Interviewer: The target is the bacterial Stage 0 sporulation protein A homolog: MNKKLRIVLADDHAVLRAGLKVLLNAEPDLEVIGEASDGEEAIDRVDDLHPDLVLLDLTMPKLNGVDCIEELLKKHADLKILVLTMHDDEEYLKAVLQVGAKGYVLKKAADVELLSAIRTVARGEMFIYPTMAAEFVYRHLVSPREPEKESKKLKQLSERELEVLRNLALGHTNQDIADLLHVSVKTVETYKARVMEKLEMHKRAELVRYAMENGII

The starting nanobody, numbered sequentially along its chain, is: ELQLVESGGGLVQAGGSLTVSCAASGFTFSIIYMGWSRQAPGKERELVAAISNGGGTIYADTVKGRFTISRDNAKNTLYLQMNSLKPEDTAMYYCAAIVLRRGGRLRILYNYWGQGTQVTVSG

Predicted starting complex, target first:
């Protein structure tokens, strides 16, 4: 593409943000088109400017970064979000991946890794800074949580069945779920029956506990 | 359900080379990493190599410079080229994948494992 990638910078550290703007605008394929210093501003800038990518700090005031990611992607499903953060904790990585972020870069490594991360994420690919990636890969490829009989059942659910499971566990009625998913109540009942059968469960309480234990709610 | 099937293991002489592969099949998932672990008799399972969907690679120190991981995204196939093999490389080699799967707006992390392919290095 001959067009510049349009970026919004969302970080409450004004000096860092100014430095990043200079770094990114020096590249022929990148352009910073807006800035935000809190989560509410970040949402407003994306709504107004329609960027290709948001570079987002997790710890901005007014709306935490994970909630901000979720709000942005609810409204802008194709937006690319790259997290730039002080946090090297795997729990934050897991949280941002679960809400849809495509990248995770440490602020202290931004001068070395940020340009590559931006270009990787712009292609729709995942970027995780190397040290965190190694730990994440080790935990999930070498030291997996035991694949129990219960875990195998969860993997057999379709995307729709997972959606139904999650909403049932949150306390939604079949009618609520039908409205949320834009399907008939009868269709929800069919999905619910399939979920109950595949999980070998008979009571809502079992389903709620299962969803909590497996990180679905 | 994502299925991972390893192939290409076998007996090879020390100093030799071998390629193992892993075919991923089933319904479409957002695979973020694929990789290889191995387990020798009497030892703990250890990471060998991993590759992201964007091509970033991770290698165990014990295999750096000798092994190469690669991925054909169009075929959903993972490869491990093993050169300069040593008797210490003898192990069951397991393919694995880290997957994000949608459950509504939330994405859930799943781990998938193959059954393994035996590599035996004699000599």
């Amino acid at each position: 593409m001959n067009k510049k990638l349009r970026i919004v910078l969302a970080d409450d550290h004004a000096v860092l943000r100014a430095g990043l703007k200079v770094l990114l605008n020096a590249e022929p394929d990148l352009e910073v088109i807006g800035e935000a210093s809190d989560g509410e501003e970040a949402i407003d800038r994306v709504d107004d400017l329609h960027p290709d990518l948001v570079l987002l700090d997790l710890t901005m005031p007014k709306l935490n970064g994970v909630d901000c990611i979720e709000e942005l992607l609810k409204k802008h499903a194709d937006l690319k979000i790259l997290v730039l953060t002080m946090h090297d904790d795997e729990e934050y990585l897991k949280a941002v991946l679960q809400v849809g972020a495509k990248g995770y870069v440490l602020k202290k490594a931004a001068d070395v890794e940020l340009l590559s991360a931006i270009r990787t994420v712009a292609r729709g690919e995942m970027f995780i800074y190397p040290t965190m990636a190694a730990e994440f890969v080790y935990r999930h490829l070498v030291s997996p949580r035991e694949p129990e009989k219960e875990s195998k059942k969860l993997k057999q659910l379709s995307e729709r069945e997972l959606e139904v499971l999650r909403n049932l566990a949150l306390g939604h009625t079949n009618q609520d779920i039908a409205d949320l998913l834009h399907v008939s109540v009868k269709t929800v009942e069919t999905y619910k029956a399939r979920v109950m059968e595949k999980l070998e469960m008979h009571k809502r309480a079992e389903l709620v506990r299962y969803a909590m234990e497996n990180g679905i709610i | 359900e994502l299925q991972l099937v390893e192939s290409g293991g076998g007996l090879v002489q020390a100093g030799g080379s071998l390629t193992v592969s892993c075919a991923a099949s089933g319904f479409t998932f957002s695979i973020i990493y694929m990789g290889w672990s191995r387990q020798a008799p009497g030892k703990e399972r250890e990471l060998v190599a991993a590759i992201s969907n964007g091509g970033g690679t991770i290698y165990a120190d014990t295999v750096k410079g000798r092994f190469t991981i690669s991925r054909d995204n169009a075929k959903n196939t993972l490869y491990l080229q093993m050169n300069s093999l040593k008797p210490e490389d003898t192990a069951m080699y397991y393919c694995a994948a880290i997957v994000l799967r949608r459950g509504g707006r939330l994405r859930i992390l799943y781990n998938y494992w193959g059954q393994g392919t035996q590599v035996t290095v004699s000599g």

All structures and binding effects here are computed, not measured.

Would I58→L + L100→K + I108→V help or hurt the interaction with the target?

Designer: Hurt, and badly, according to the prediction. Binder I58 in CDR2 rests on target A133, A134 and V137, while L100 and I108 in CDR3 meet target L97 and L162, respectively. The variant has no reliable pose. Putting a charge against leucine could be costly, but so could reshaping either isoleucine.

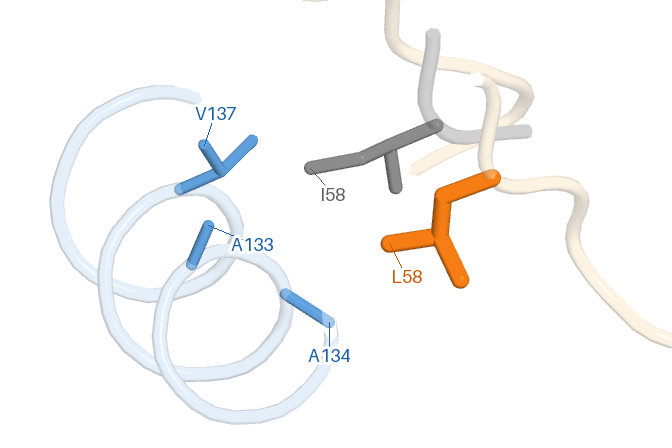
I58→L beside target A133, A134 and V137, with the old side chain gray, the new one orange and target residues blue. Dashes in these pictures mark polar contacts in a single prediction; only those that persist from model to model count as bonds in the text.

Interviewer: Does I98→L confer improved recognition of the target?

Designer: No, predicted recognition worsens. I98 in CDR3 nestles among target F136, V137, H140 and L141, and with leucine there the binder cannot be placed with confidence. Both side chains are hydrophobic and equal in size, so the position of the branch probably matters.

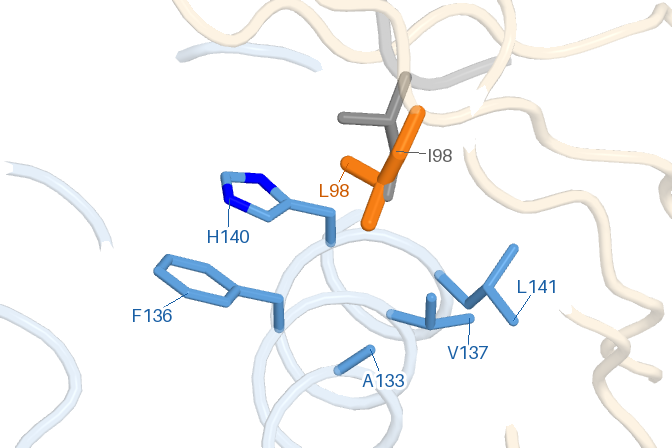
I98→L among target F136, V137, H140 and L141.

Interviewer: Determine whether binding rises after Y33→V + G103→N + Y110→L.

Designer: No, it is predicted to fall. Y33 in CDR1 covers target I128, F136 and V137. In CDR3, G103 grazes target L162, E163 and R166, and Y110 lies against target L154 and K155. Valine may be too small to replace the CDR1 ring, but the new pose is uncertain and the changes cannot be separated here.

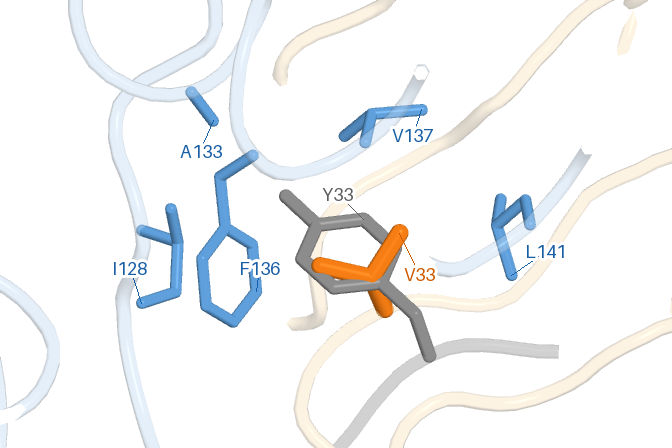
Y33→V near target I128, F136 and V137.

Interviewer: Does the Y33→K variant bind the target less well than the running best?

Designer: Yes, far less well in the model, and no dependable pose emerges. Lysine puts a flexible, charged chain where the ring covers target I128, F136 and V137. These nonpolar side chains likely offer nothing to repay the cost of stripping water from a charge.

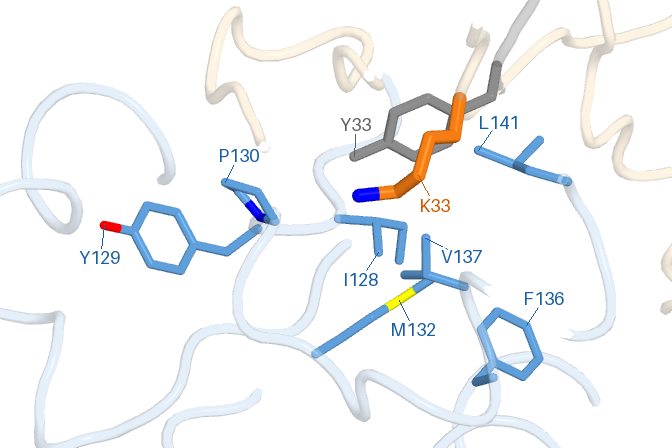
Y33→K with target I128, F136 and V137.

Interviewer: Assess whether Y33→A + N111→E damages binding to the target.

Designer: It does; predicted binding suffers greatly, and the pose is unresolved. Alanine removes the CDR1 ring, and glutamate replaces a CDR3 asparagine that hydrogen-bonds to target H140 and, through its backbone, to target K155. Either change could be responsible. The starting design is still the running best.

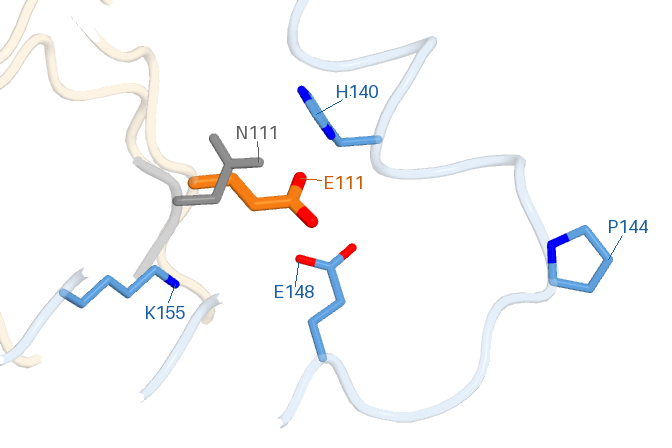
N111→E near target H140 and K155.

Interviewer: Would N53→D + L106→Y help or hurt the interaction?

Designer: Help, by a large predicted margin, and this becomes the running best. In CDR2, D53 keeps the hydrogen bond to the backbone of target M126 and adds contact with target E125, despite their like charges. In CDR3, L106 only brushes the target, whereas Y106 settles against target R166. Aromatic rings pair well with arginine's flat charged group, which may contribute, though neither change is tested alone.

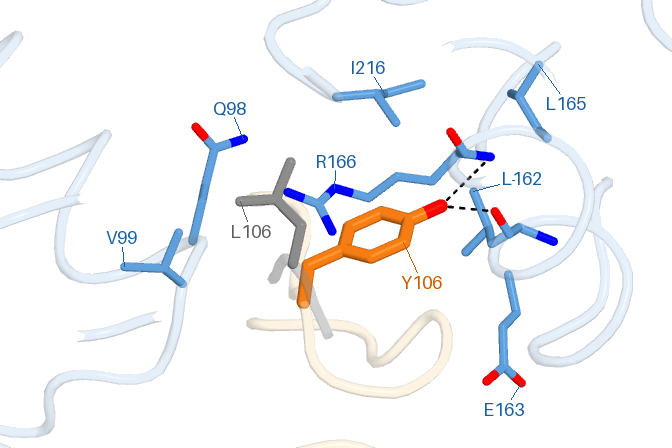
L106→Y beside target Q98, V99, R166 and I216.

Interviewer: Does G103→V confer improved recognition?

Designer: No; computed recognition is essentially unaffected. Valine turns a glancing CDR3 contact into packing against target L162 and E163. However, binder R101 and Y110 lose hydrogen bonds to the target backbone at K155 and L154. The gain and losses may cancel, and the running best stays as it is.

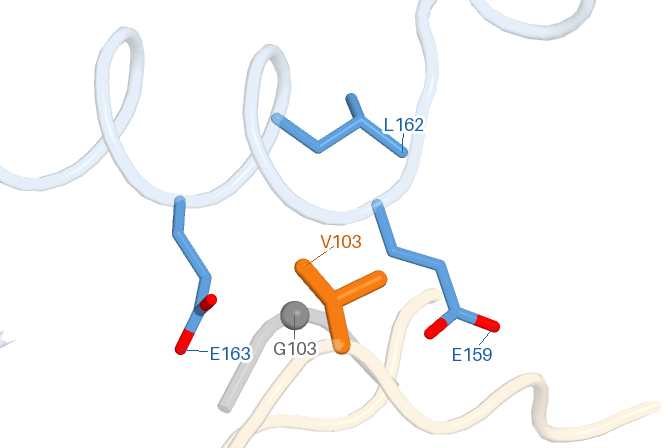
G103→V beside target E159, L162 and E163.

Interviewer: Determine whether binding rises after I32→F + Y106→E.

Designer: No, it falls steeply in the prediction, leaving no trustworthy pose. I32 in CDR1 fits against target M126 and F136, where phenylalanine may be too bulky. Glutamate might seem a natural partner for target R166, but it gives up the ring that lies against that arginine. Either could explain the drop.

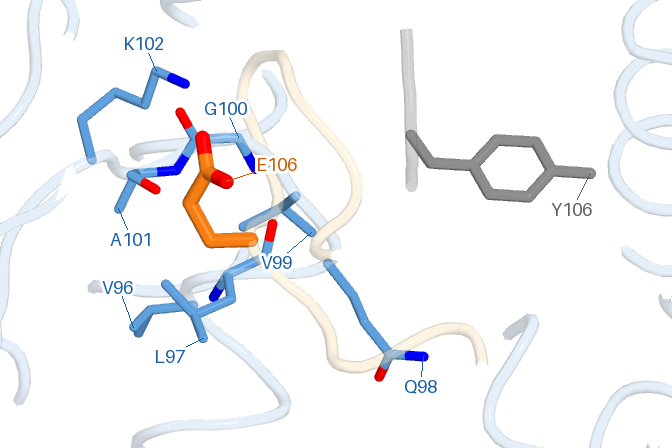
Y106→E near target L97, Q98 and V99, with the variant laid onto the earlier design's pose.

Interviewer: Does the G56→Y + G103→V + R105→F variant bind less well than the running best?

Designer: No, it is predicted to bind better, and all three changes carry forward. In CDR2, G56 has no lasting contact, while Y56 hydrogen-bonds to target T120 and leans on target F127. In CDR3, F105 removes a positive charge beside target K74 and touches target E70, L73, K74 and V99. Binder V103 meets target L162, though Y33 loses target F136. Since the valine alone is neutral, one or both new rings probably supply the gain.

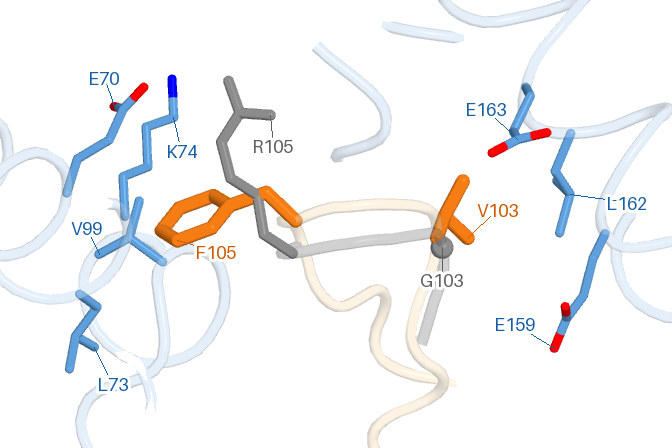
R105→F and G103→V with target E70, L73, K74, V99 and L162.

Interviewer: Assess whether V103→D + R107→Y + Y110→R damages binding.

Designer: It does; modelled binding suffers severely and the binder shifts position. In CDR3, the charged D103 and R110 make no sustained contact, abandoning target L162, L154 and K155. Binder Y107 still touches target Q98, but their backbones are no longer hydrogen-bonded. Lost packing and a displaced loop could both contribute.

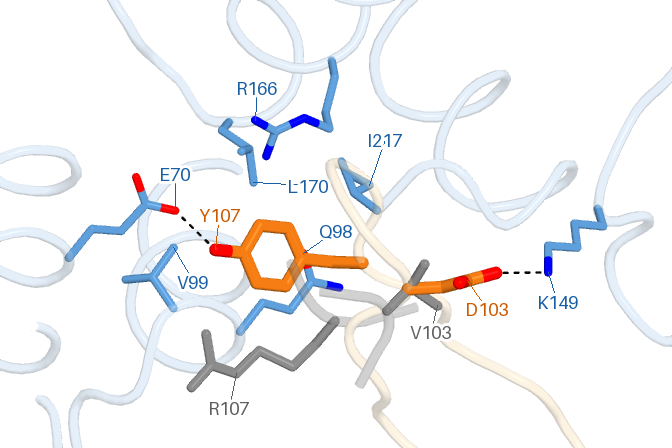
R107→Y and V103→D near target Q98, V99 and R166, with the old binder laid onto the new pose.

Interviewer: Would Y110→L on its own help or hurt?

Designer: Help, the prediction says, making this the running best. Leucine keeps the CDR3 contacts with target L154 and K155. Elsewhere, binder Y106 gains a hydrogen bond to target Q98 and V103 reaches target E163, while F105 gives up some packing. A smaller hydrophobic side chain may let the loop settle better. This same change loses when combined with Y33→V + G103→N, so a group can hide a useful member.

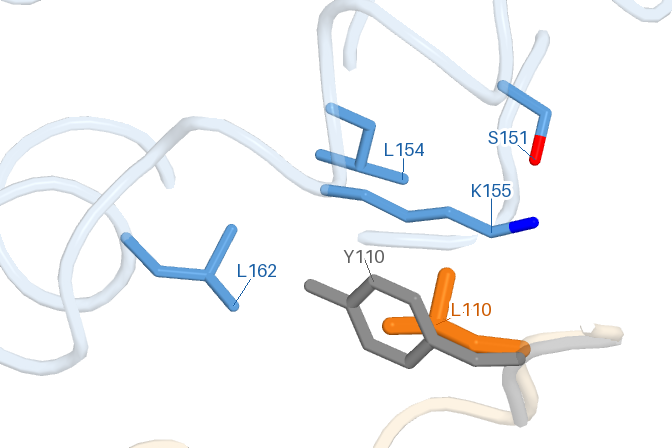
Y110→L beside target L154 and K155.

Interviewer: Does R102→Y confer improved recognition of the target?

Designer: No, recognition worsens in the model. Either residue at this CDR3 position only skims target E159, so direct contacts explain little. Arginine may offer a longer-range attraction to that glutamate, and the variant also loses the hydrogen bond from binder Y56 to target T120.

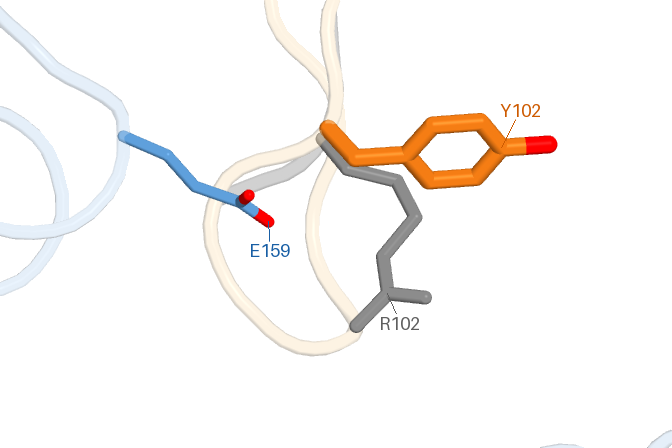
R102→Y near target E159.

Interviewer: Determine whether binding rises after A50→L.

Designer: No, predicted binding falls sharply. Both side chains touch target V137 from CDR2, but leucine rearranges other contacts. Some new ones form, while binder I32 loses target F136, L47 loses target V142, and Y56 loses its bond to target T120. Alanine seems to fill the available space already.

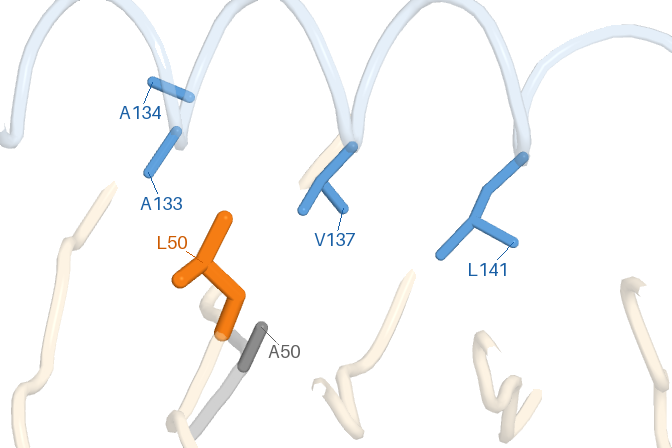
A50→L beside target A133, A134, V137 and L141.

Interviewer: Does the N111→T variant bind less well than the running best?

Designer: No, about as well by prediction, and it is not kept. Threonine loses the hydrogen bonds and packing with target H140 but retains the bond from its own backbone to target K155. That suggests the asparagine side chain is dispensable at this CDR3 position, however well connected it looks.

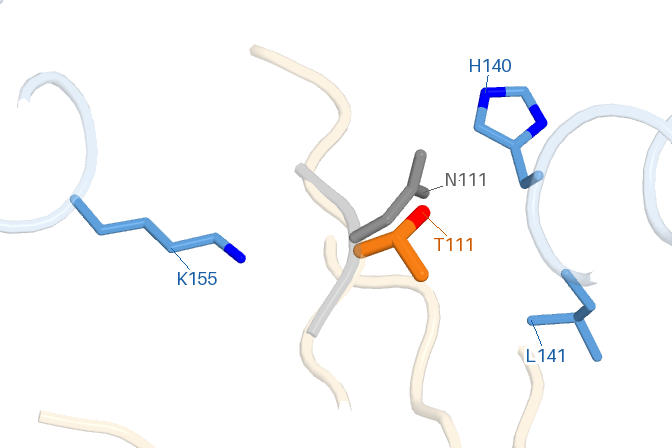
N111→T with target H140, L141 and K155.

Interviewer: Assess whether F105→Y damages binding.

Designer: It doesn't; computed binding is stable. Either ring lies against target K74 from CDR3, and the added hydroxyl finds no hydrogen-bond partner on the target. The running best keeps phenylalanine.

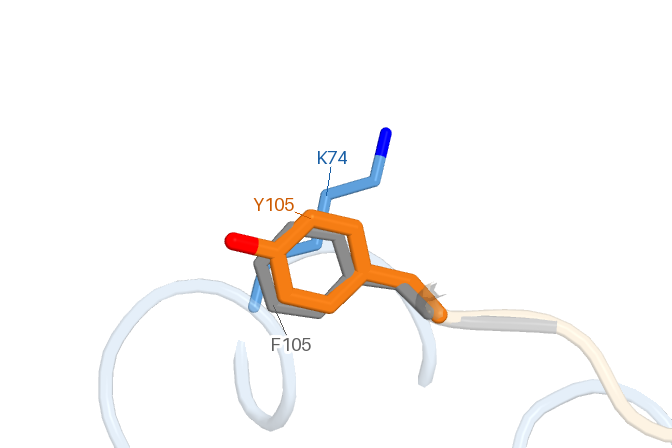
F105→Y beside target K74.

Interviewer: Would Y56→H + Y106→H help or hurt the interaction?

Designer: Neither, really, in the prediction. Binder H56 still rests on target T120 and F127, without the hydrogen bond. Binder H106 loses target V99 and I216 but hydrogen-bonds to both Q98 and R166 of the target. Smaller polar rings appear adequate as a pair, though the tyrosines stay.

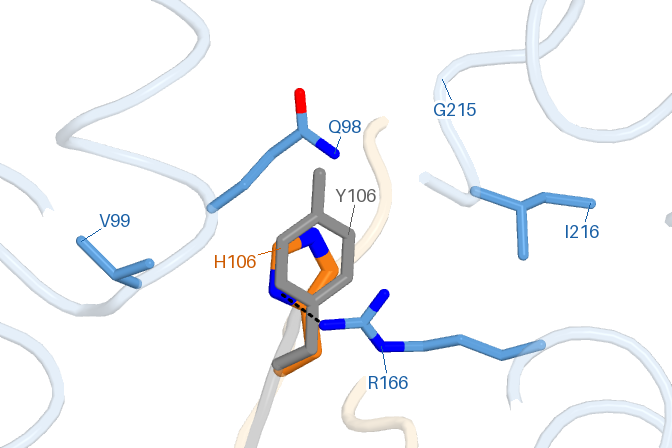
Y106→H among target Q98, V99, R166 and I216.

Interviewer: Does G54→K + G104→R confer improved recognition?

Designer: No, predicted recognition is much worse. In CDR2, K54 reaches target E125, which glycine hardly contacts. In CDR3, R104 forms a salt bridge with target E163 in place of glycine's backbone hydrogen bond. Yet binder D53 loses target E125 and M126, and Y56 loses its bond to target T120. One or both glycines may allow a loop shape worth more than the matched charges.

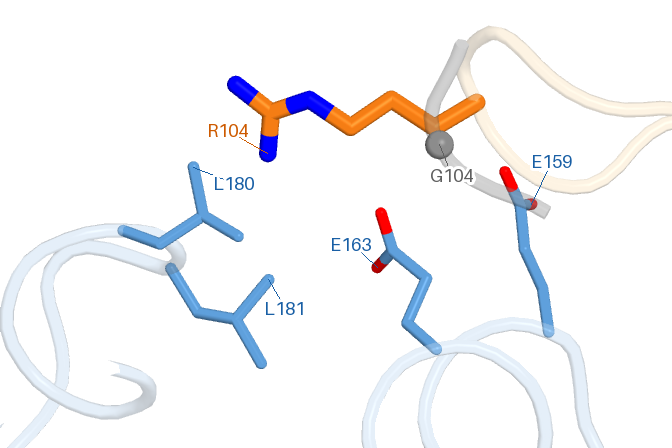
G104→R near target E159 and E163.

Interviewer: Determine whether binding rises after Y56→G + Y106→L + L110→Y.

Designer: No, it is expected to fall with these starting residues restored. Binder G56 lets go of target T120 and F127, L106 keeps only target R166, and Y110 scarcely reaches target L154. This fits a role for the rings at 56 and 106, although undoing the favorable leucine at 110 could itself account for the decline.

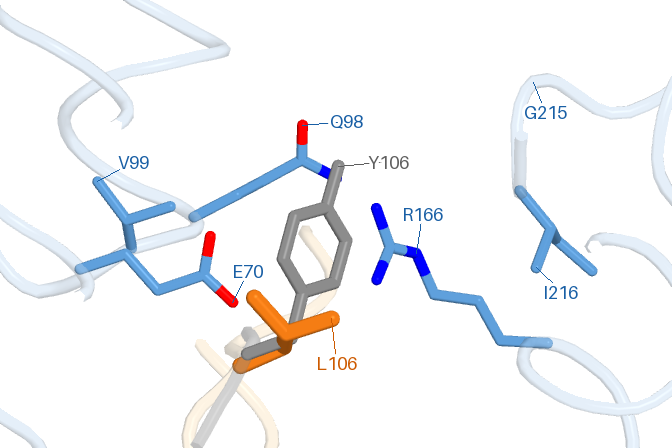
Y106→L with target Q98, V99, R166 and I216.

Interviewer: Which design is best overall?

Designer: The one carrying N53→D + G56→Y + G103→V + R105→F + L106→Y + Y110→L. It is predicted to bind far better than the start, with a confidently modelled interface. Its sequence is: ELQLVESGGGLVQAGGSLTVSCAASGFTFSIIYMGWSRQAPGKERELVAAISDGGYTIYADTVKGRFTISRDNAKNTLYLQMNSLKPEDTAMYYCAAIVLRRVGFYRILLNYWGQGTQVTVSG

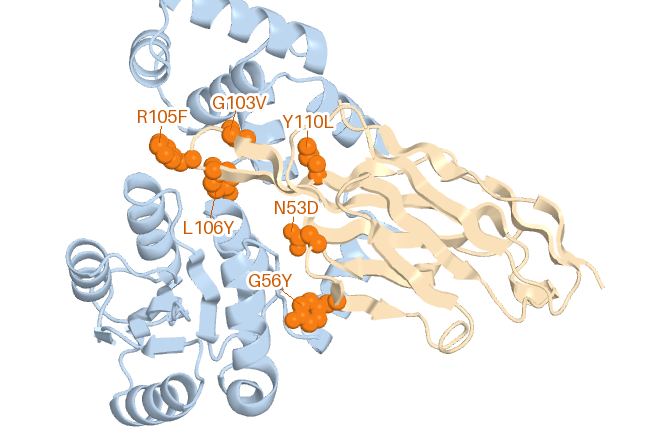
The whole final complex, with the target pale blue, the binder pale orange and side chains that differ from the start as orange spheres.

Interviewer: What does this target want from a binder?

Designer: The predictions favor a close hydrophobic fit along the target helix from A133 to V142, supplied by binder I32, Y33, L47, A50, I58 and I98. They favor keeping tyrosine at 33, a small residue at 50 and isoleucine at 98. Nearby, binder D53 bonds to the backbone of target M126, and a ring at 56 covers target T120 and F127.

In CDR3, they favor leucine at 110 against target L154 and K155, and uncharged rings at 105 and 106 against target K74 and R166. The evidence for D53 and the rings at 56, 105 and 106 comes from combined changes, so it is less direct. Binder R101 and R107 add hydrogen bonds to the target backbone, while 103 accepts glycine or valine and 111 accepts asparagine or threonine.

The predictions argue against extra bulk at binder position 50, tyrosine at 102, replacing the glycines at 54 and 104 together, and putting charges where nonpolar side chains pack. Even a new salt bridge can come with weaker predicted binding when existing contacts are lost.